Engineer: The target is the carboxypeptidase regulatory-like domain-containing protein from Betaproteobacteria, possibly a single domain of it. Its sequence: MMKFPHRALPILIMILAFSPGLHAEEEPDSYEQEACTAEESRLPEEVYSSEGAEVVFVSGGIGYCESQAMQNASKEYPLELVFVQKTISHESYLAEIPVKITDAKGNLVLDTVTKGPYLLAKIPAGRYTVTANLYDEVKTHHLTIAKKHQRLVFVWVADY
The starting binder, our first parent: MPRYHRIHNKDYYLNVFENRDPDSPYEYRGELIRIGGDPGDAEVLWFTREQLRAFIAAFQRRR

Analyst: Everything that follows, structures and outcomes alike, is computed: a structure prediction model's confidence in the interface stands in for the effect of each sequence change, and nothing has been measured.

Engineer: First edit: Asp38→Phe, in a binder loop where the aspartate has no steady contact with the target. Could it weaken the interaction?

Analyst: Unlikely; it is predicted to stay similar, so the parent stands. Phe38 finds no steady target contact either, although the pose shifts. A side chain that meets nothing probably has little to offer, whatever its chemistry.

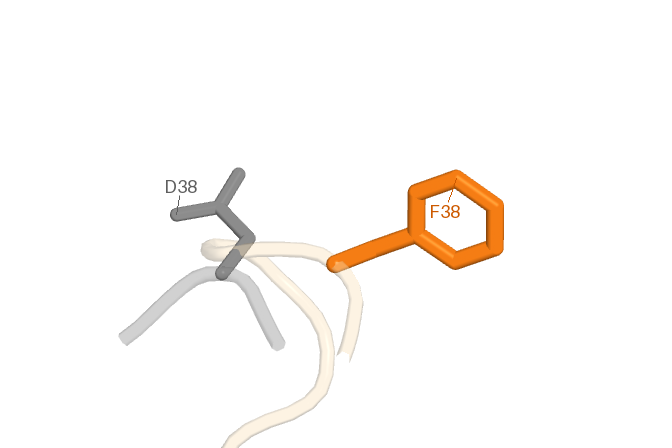
Close-up of Asp38→Phe, with the old binder laid onto the new pose, the old side chain gray and the new one orange; no target residue (blue) is close enough to be drawn. In every panel, a dashed line is a polar contact in that particular model; only those that persist from model to model count as bonds in the text.

Engineer: Next, Gln60→Glu on the binder's helix. Gln60 packs against the target's Leu94 and Tyr135, and its side chain hydrogen-bonds to the backbone of the target's Ala95. Would the variant outcompete the parent?

Analyst: No, it would plausibly lose; the prediction is worse, and Gln60 stays. The model doesn't settle on a reliable position for Glu60, so its contacts can't be read. My inference is that a negative charge suits this spot less well than glutamine's neutral amide.

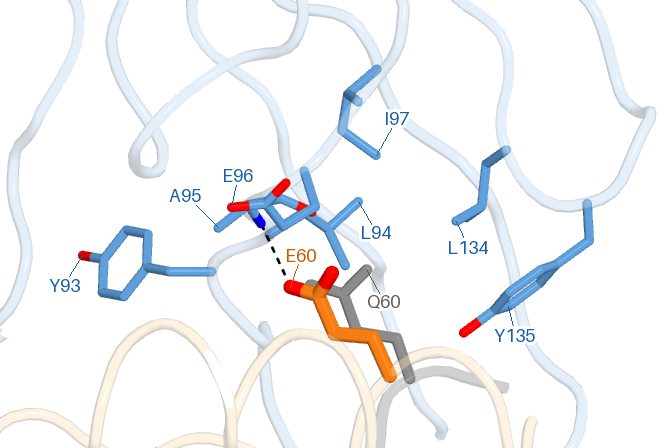
Close-up of Gln60→Glu, with target residues including Leu94, Ala95 and Tyr135.

Engineer: How would Arg62→Gln change engagement? Arg62 sits in the loop after the helix, with no steady target contact.

Analyst: It leaves predicted engagement about unchanged, and the parent is kept. Gln62 also meets nothing steadily. The pose shifts, and the binder's Arg20 loses its salt bridge with the target's Glu34, apparently without much cost.

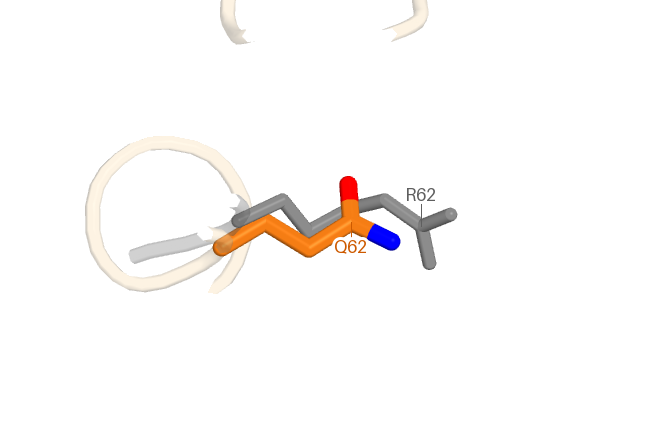
Close-up of Arg62→Gln; no target residue is close enough to be drawn.

Engineer: Now three edits at once: Glu18→Trp/Gly40→Asp/Glu43→Trp. Glu18, on a strand, packs on the target's Glu40, Gly63 and Cys65, and its side chain hydrogen-bonds to the backbone of Tyr64 and Cys65. Gly40, in a loop, touches nothing steadily; strand residue Glu43 packs on the target's Phe4. Worth it?

Analyst: Probably not; binding is predicted to fall, and all three are dropped. None of the new side chains is placed reliably. Tryptophan is bulky and can't replace the acid's hydrogen bonds in kind, which may matter at 18, but the step can't separate the three edits.

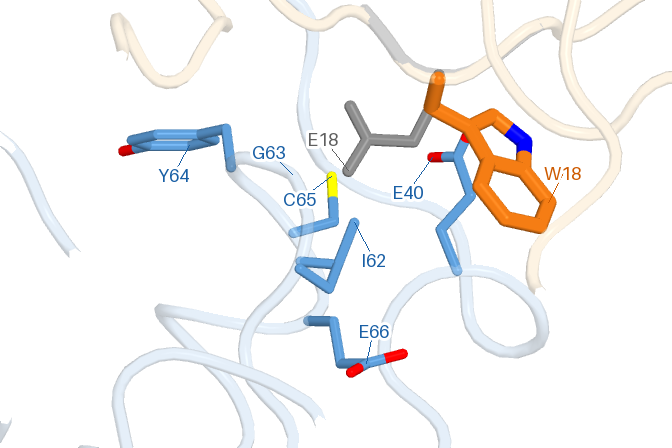
Close-up of Glu18→Trp, the variant laid onto the earlier pose, with target residues including Glu40, Gly63, Tyr64 and Cys65.

Engineer: His8→Gln, on the first strand. His8 packs on the target's Thr87, His90, Ser92 and Tyr160, and its backbone hydrogen-bonds to Ser92. Could the edit weaken the interaction?

Analyst: Unlikely; it should strengthen it, by prediction, and Gln8 joins the parent. Its side chain hydrogen-bonds to the target's Thr87 while still packing on Thr87 and Tyr160, and the backbone bond to Ser92 remains. The binder's Tyr13 loses a hydrogen bond to the target's His90. A neutral, flexible amide probably suits this polar patch better than the imidazole ring.

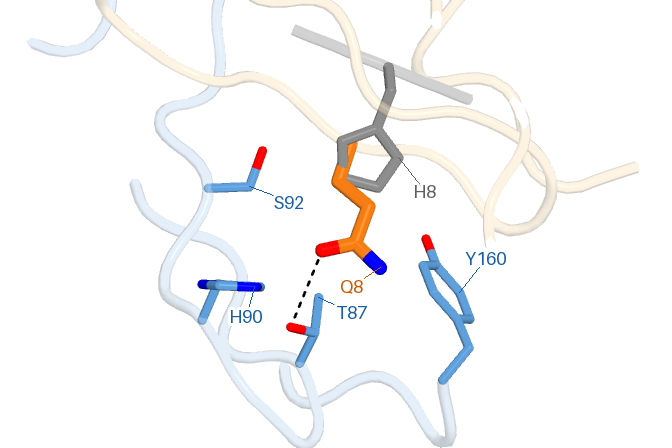
Close-up of His8→Gln, with target residues Thr87, His90, Ser92 and Tyr160.

Engineer: With Gln8 in place, would an Arg61→Glu variant outcompete the parent? Arg61, near the helix end, packs on the target's Tyr135 and hydrogen-bonds to it through its backbone.

Analyst: Plausibly not; they look evenly matched in the prediction, so Arg61 stays. Glu61 still packs on Tyr135, though the backbone bond is gone. Reversing the charge seems to matter little here, perhaps because the contact is mostly packing.

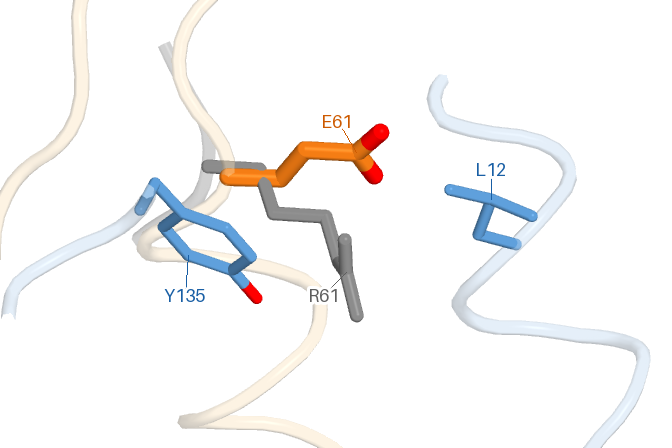
Close-up of Arg61→Glu, with the old binder laid onto the new pose and target residues Leu12 and Tyr135.

Engineer: Back to position 18: how would Glu18→Asp change engagement? Glu18 now packs on the target's Glu40 and Cys65, with its side chain still bonded to the backbone of Tyr64 and Cys65.

Analyst: It strengthens predicted engagement by a large margin, and Asp18 is carried forward. Asp18 keeps the bond to Cys65's backbone and the packing there, but loses the one to Tyr64 and still sits near the like-charged Glu40. Elsewhere, the binder's Tyr28 reaches Gly63, Arg53 packs on Glu96 and Ile56 on Ile62. The shorter acid may let the surfaces sit closer, though the contacts don't fully explain so large a gain.

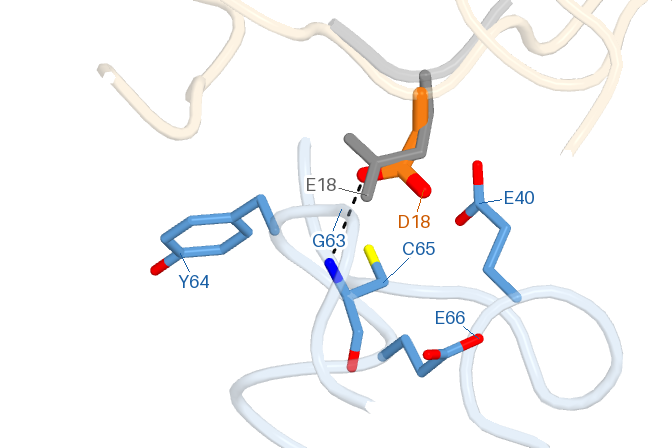
Close-up of Glu18→Asp, with target residues including Glu40, Tyr64 and Cys65.

Engineer: Arg3→Phe, in the loop near the binder's start, where Arg3 packs on the target's Tyr64. Worth it?

Analyst: Probably not; binding is predicted to fall, and Arg3 is kept. Phe3 packs on the same tyrosine, so that contact doesn't explain the drop. The pose shifts, and Tyr28 and Ile56 lose the contacts they had just gained, while Asp18 picks up Tyr64 and Gly63.

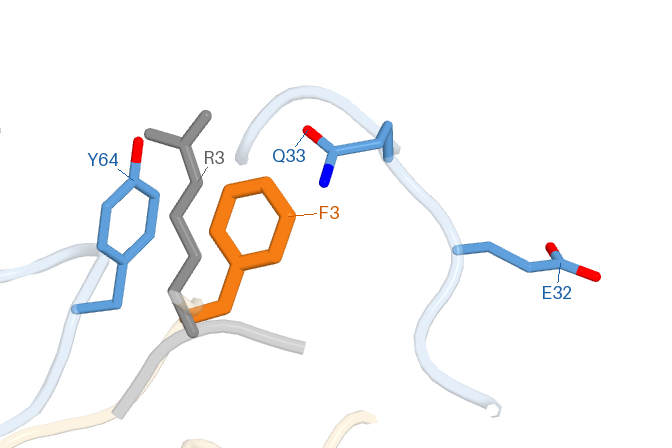
Close-up of Arg3→Phe, with the old binder laid onto the new pose and target residues Glu32, Gln33 and Tyr64.

Engineer: Could Asn9→Met weaken the interaction? Asn9 is a loop residue that only grazes the target's Tyr160.

Analyst: Unlikely; it should stay similar, by prediction, and Asn9 remains. Met9 grazes Tyr135 instead. Nearby contacts trade places: the binder's Arg6 and Gln8 gain backbone pairing with the target's Tyr93, while Gln8 loses Thr87 and Lys10 loses Tyr160.

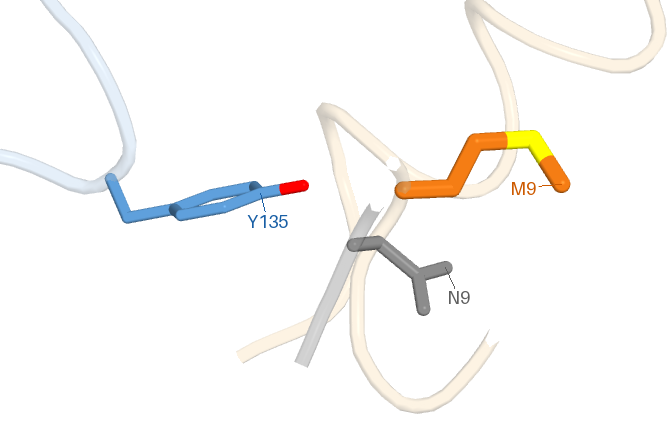
Close-up of Asn9→Met, with the old binder laid onto the new pose and target residue Tyr135.

Engineer: Would Lys10→Arg outcompete the parent? Lys10, in the same loop, packs on the target's Tyr160.

Analyst: Yes, it plausibly would; the prediction improves and Arg10 joins the parent. It still packs on Tyr160 and adds a salt bridge with the target's Asp159. Both side chains are positive, but arginine's broader charged group probably serves the acid and the ring together more easily.

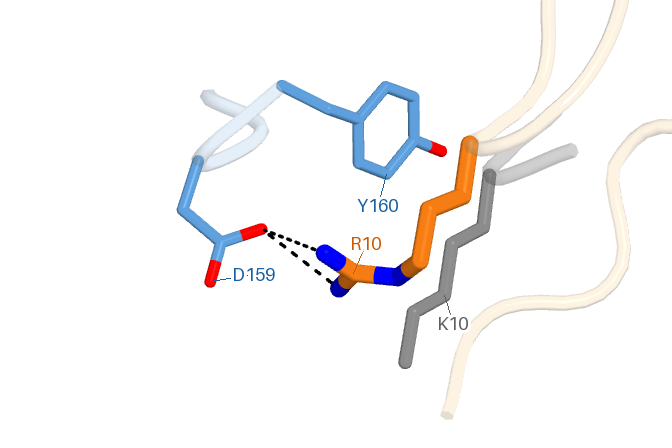
Close-up of Lys10→Arg, with target residues Asp159 and Tyr160.

Engineer: How would Arg49→Met change engagement? On the helix, Arg49 packs on the target's Ile62 and forms a salt bridge with Glu66.

Analyst: It leaves predicted engagement about the same, so Arg49 stays. Met49 keeps the Ile62 packing but gives up the salt bridge, and His5 loses its hydrogen bond to the target's Ser67. The retained greasy contact may offset the lost charge pair.

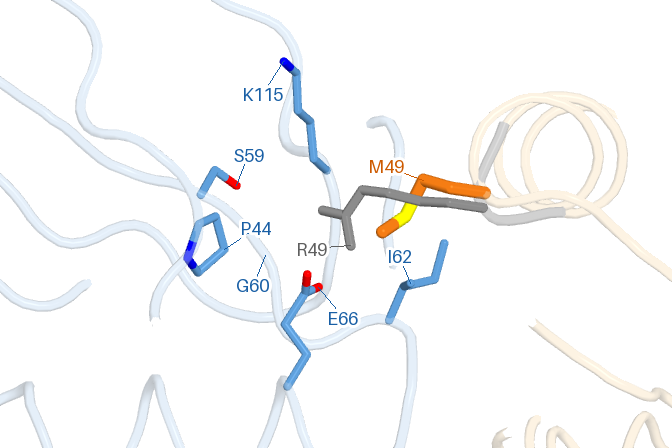
Close-up of Arg49→Met, with target residues including Ile62 and Glu66.

Engineer: Arg61→Lys this time, at the position that packs on the target's Tyr135. Worth it?

Analyst: Not for binding; no real change is expected, and Arg61 stays. Lys61 packs on Tyr135 too. Arginine, lysine and glutamate all hold that contact, which fits a tolerant position.

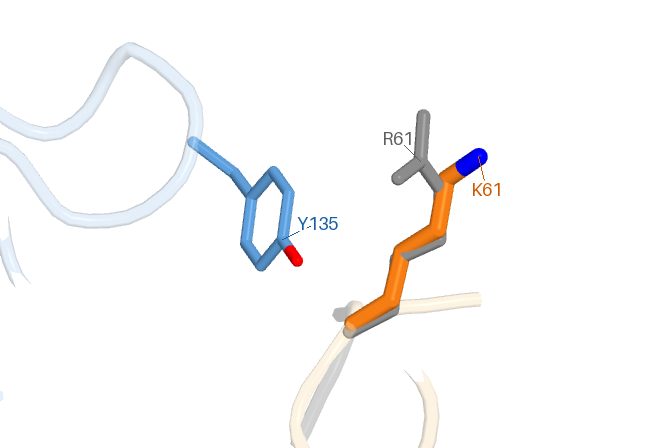
Close-up of Arg61→Lys, with target residue Tyr135.

Engineer: Could Leu52→Ile, on the helix, weaken the interaction? Leu52 packs on the target's Ile62.

Analyst: Unlikely; it is predicted to stay similar, and Leu52 is retained. Ile52 packs on the same residue. The two are alike in size and greasiness, which probably explains the tie even though the pose shifts.

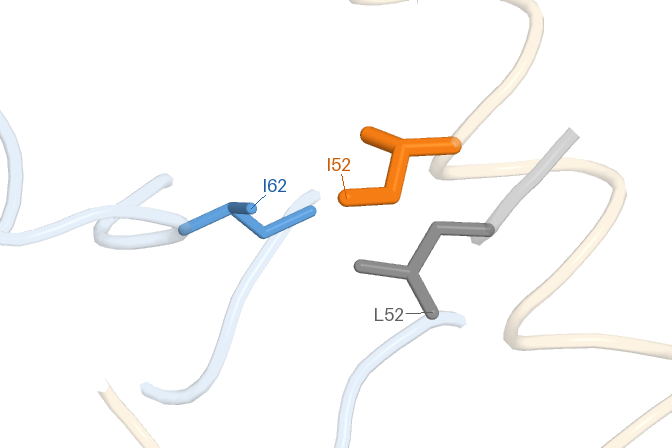
Close-up of Leu52→Ile, with target residue Ile62.

Engineer: Another triple: His5→Gln/Gln8→Asp/Gln60→Arg. His5, on the first strand, packs on the target's Gly63, Tyr64, Ser67 and Tyr93 and hydrogen-bonds to Ser67. Gln8's side chain bonds to Thr87 and His90, and Gln60's to the backbone of Ala95. Would it outcompete the parent?

Analyst: No, it would plausibly lose, and the prediction rules out carrying any of it forward. Gln5 bonds to the backbone of Gly61 and Gly63 but loses Ser67; Asp8 loses its bonds to Thr87 and His90 but gains one to Ser92; Arg60 reaches the backbone of Tyr93 and packs on Tyr135. With gains and losses mixed, the cause can't be assigned to one edit.

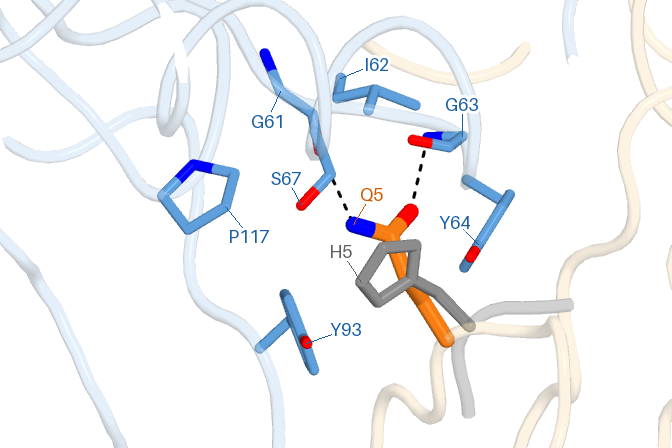
Close-up of His5→Gln, with target residues including Gly61, Gly63, Ser67 and Tyr93.

Engineer: How would Gln8→Arg/Arg10→Lys/Arg20→Glu change engagement? Gln8 and Arg10 have the contacts we've covered, and Arg20, in a loop, forms a salt bridge with the target's Glu40 and bonds to the backbone of Gln33 and Ala35.

Analyst: It weakens predicted engagement, and the parent is unchanged. Arg8 bonds to Ser89 instead of Thr87, Lys10 keeps Tyr160 but loses the Asp159 salt bridge, and Glu20 has no steady contact. Losing two charge pairs with target acids is a likely contributor, though the edits came together.

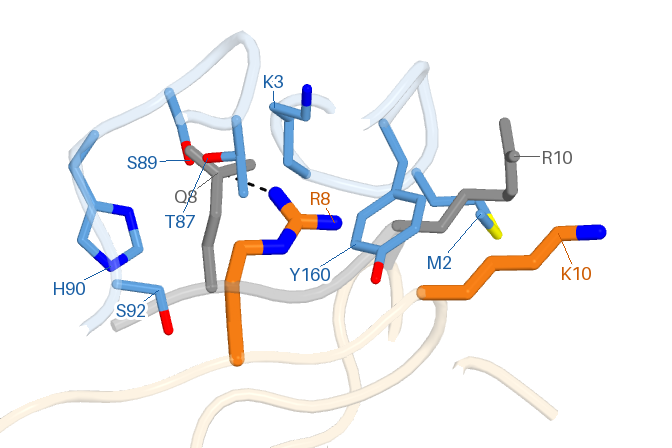
Close-up of Gln8→Arg and Arg10→Lys, with target residues including Thr87, Ser89, Ser92 and Tyr160.

Engineer: His5→Asn/Ala57→Lys/Ala58→Glu. His5 is as before; on the helix, Ala57 packs on the target's Glu96 and bonds to Tyr135 through its backbone, while Ala58 touches nothing steadily. Worth it?

Analyst: Probably, yes. A gain in binding is predicted, and all three join the parent. Asn5's side chain bonds to the backbone of the target's Gly61, Ile62 and Gly63 and to Ser67, while packing on Tyr64 and Tyr93. Lys57 keeps Ala57's contacts, now with a positive charge beside Glu96; Glu58 meets nothing steadily. Asn5's added bonds may help, but no single edit can be credited.

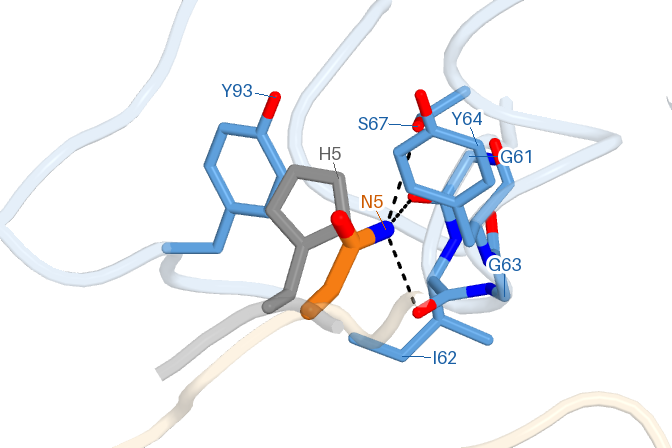
Close-up of His5→Asn, with target residues including Gly61, Ile62, Gly63 and Ser67.

Engineer: Could Tyr26→Trp weaken the interaction? Tyr26 is in a loop, without steady target contact.

Analyst: Unlikely; it should stay similar, by prediction, and Tyr26 stays. Trp26 does pack on the target's His6, but the binder's Ile7 loses its packing on Ile62, so the exchange may roughly cancel.

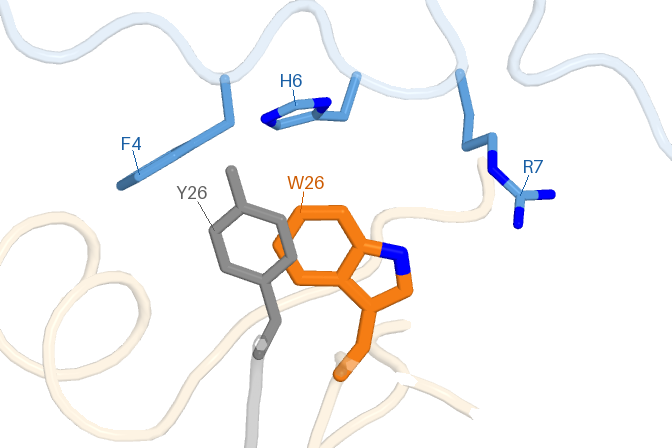
Close-up of Tyr26→Trp, with target residues Phe4, His6 and Arg7.

Engineer: Would Pro2→Ala outcompete the parent? Pro2, in the loop at the binder's start, has no steady target contact.

Analyst: Plausibly not; they look evenly matched in the prediction, and Pro2 is kept. Ala2 only brushes the target's Asp29 and Gln33, and Ile7 again loses Ile62. So small a side chain probably adds little.

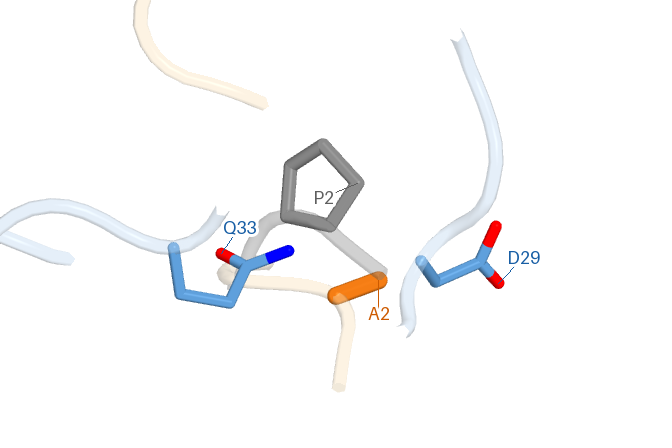
Close-up of Pro2→Ala, with the old binder laid onto the new pose and target residues Asp29 and Gln33.

Engineer: Which design comes out on top?

Analyst: The parent carrying His5→Asn, His8→Gln, Lys10→Arg, Glu18→Asp, Ala57→Lys and Ala58→Glu, predicted to be far better than the start. Its sequence: MPRYNRIQNRDYYLNVFDNRDPDSPYEYRGELIRIGGDPGDAEVLWFTREQLRAFIKEFQRRR

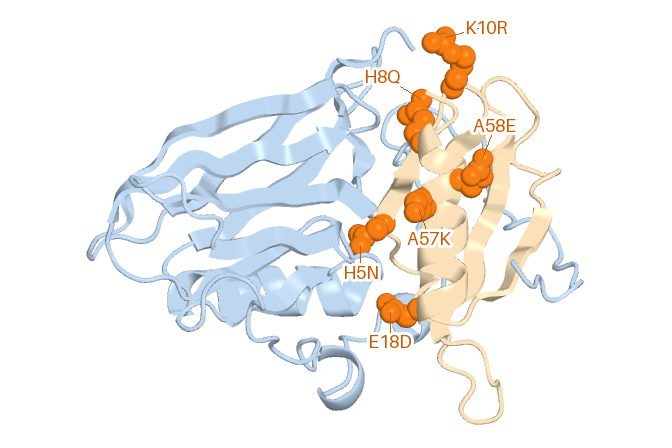
The whole final complex, target pale blue and binder pale orange, with the side chains that differ from the start as orange spheres.

Engineer: So what does this target want from a binder?

Analyst: The predictions favor matching each patch in kind. Around the target's Gly61 to Ser67, they favor a short acid at 18, the clearest single lesson, and arginine over phenylalanine at 3. A small polar asparagine at 5 looks promising, but it was only tested in company. Greasy side chains at 52 and 56 cover the target's Ile62; leucine and isoleucine serve equally at 52.

By Thr87 and Tyr160, position 8 favors neutral glutamine over histidine; aspartate and arginine there appeared only in losing combinations. Arginine at 10 pairs with Asp159, and arginines at 20, 53 and 63 meet Glu40, Glu96 and Glu137, though 53 and 63 were never varied. At 60, keep glutamine and avoid glutamate.

Positions 49 and 61 tolerate change, and edits at 2, 9, 26, 38 and 62 shift little, so effort is better spent elsewhere. Be wary of bulky tryptophan at 18 and of acids facing the target's own acids, with one caveat: Asp18 does well near Glu40, so local fit can outweigh a simple charge rule.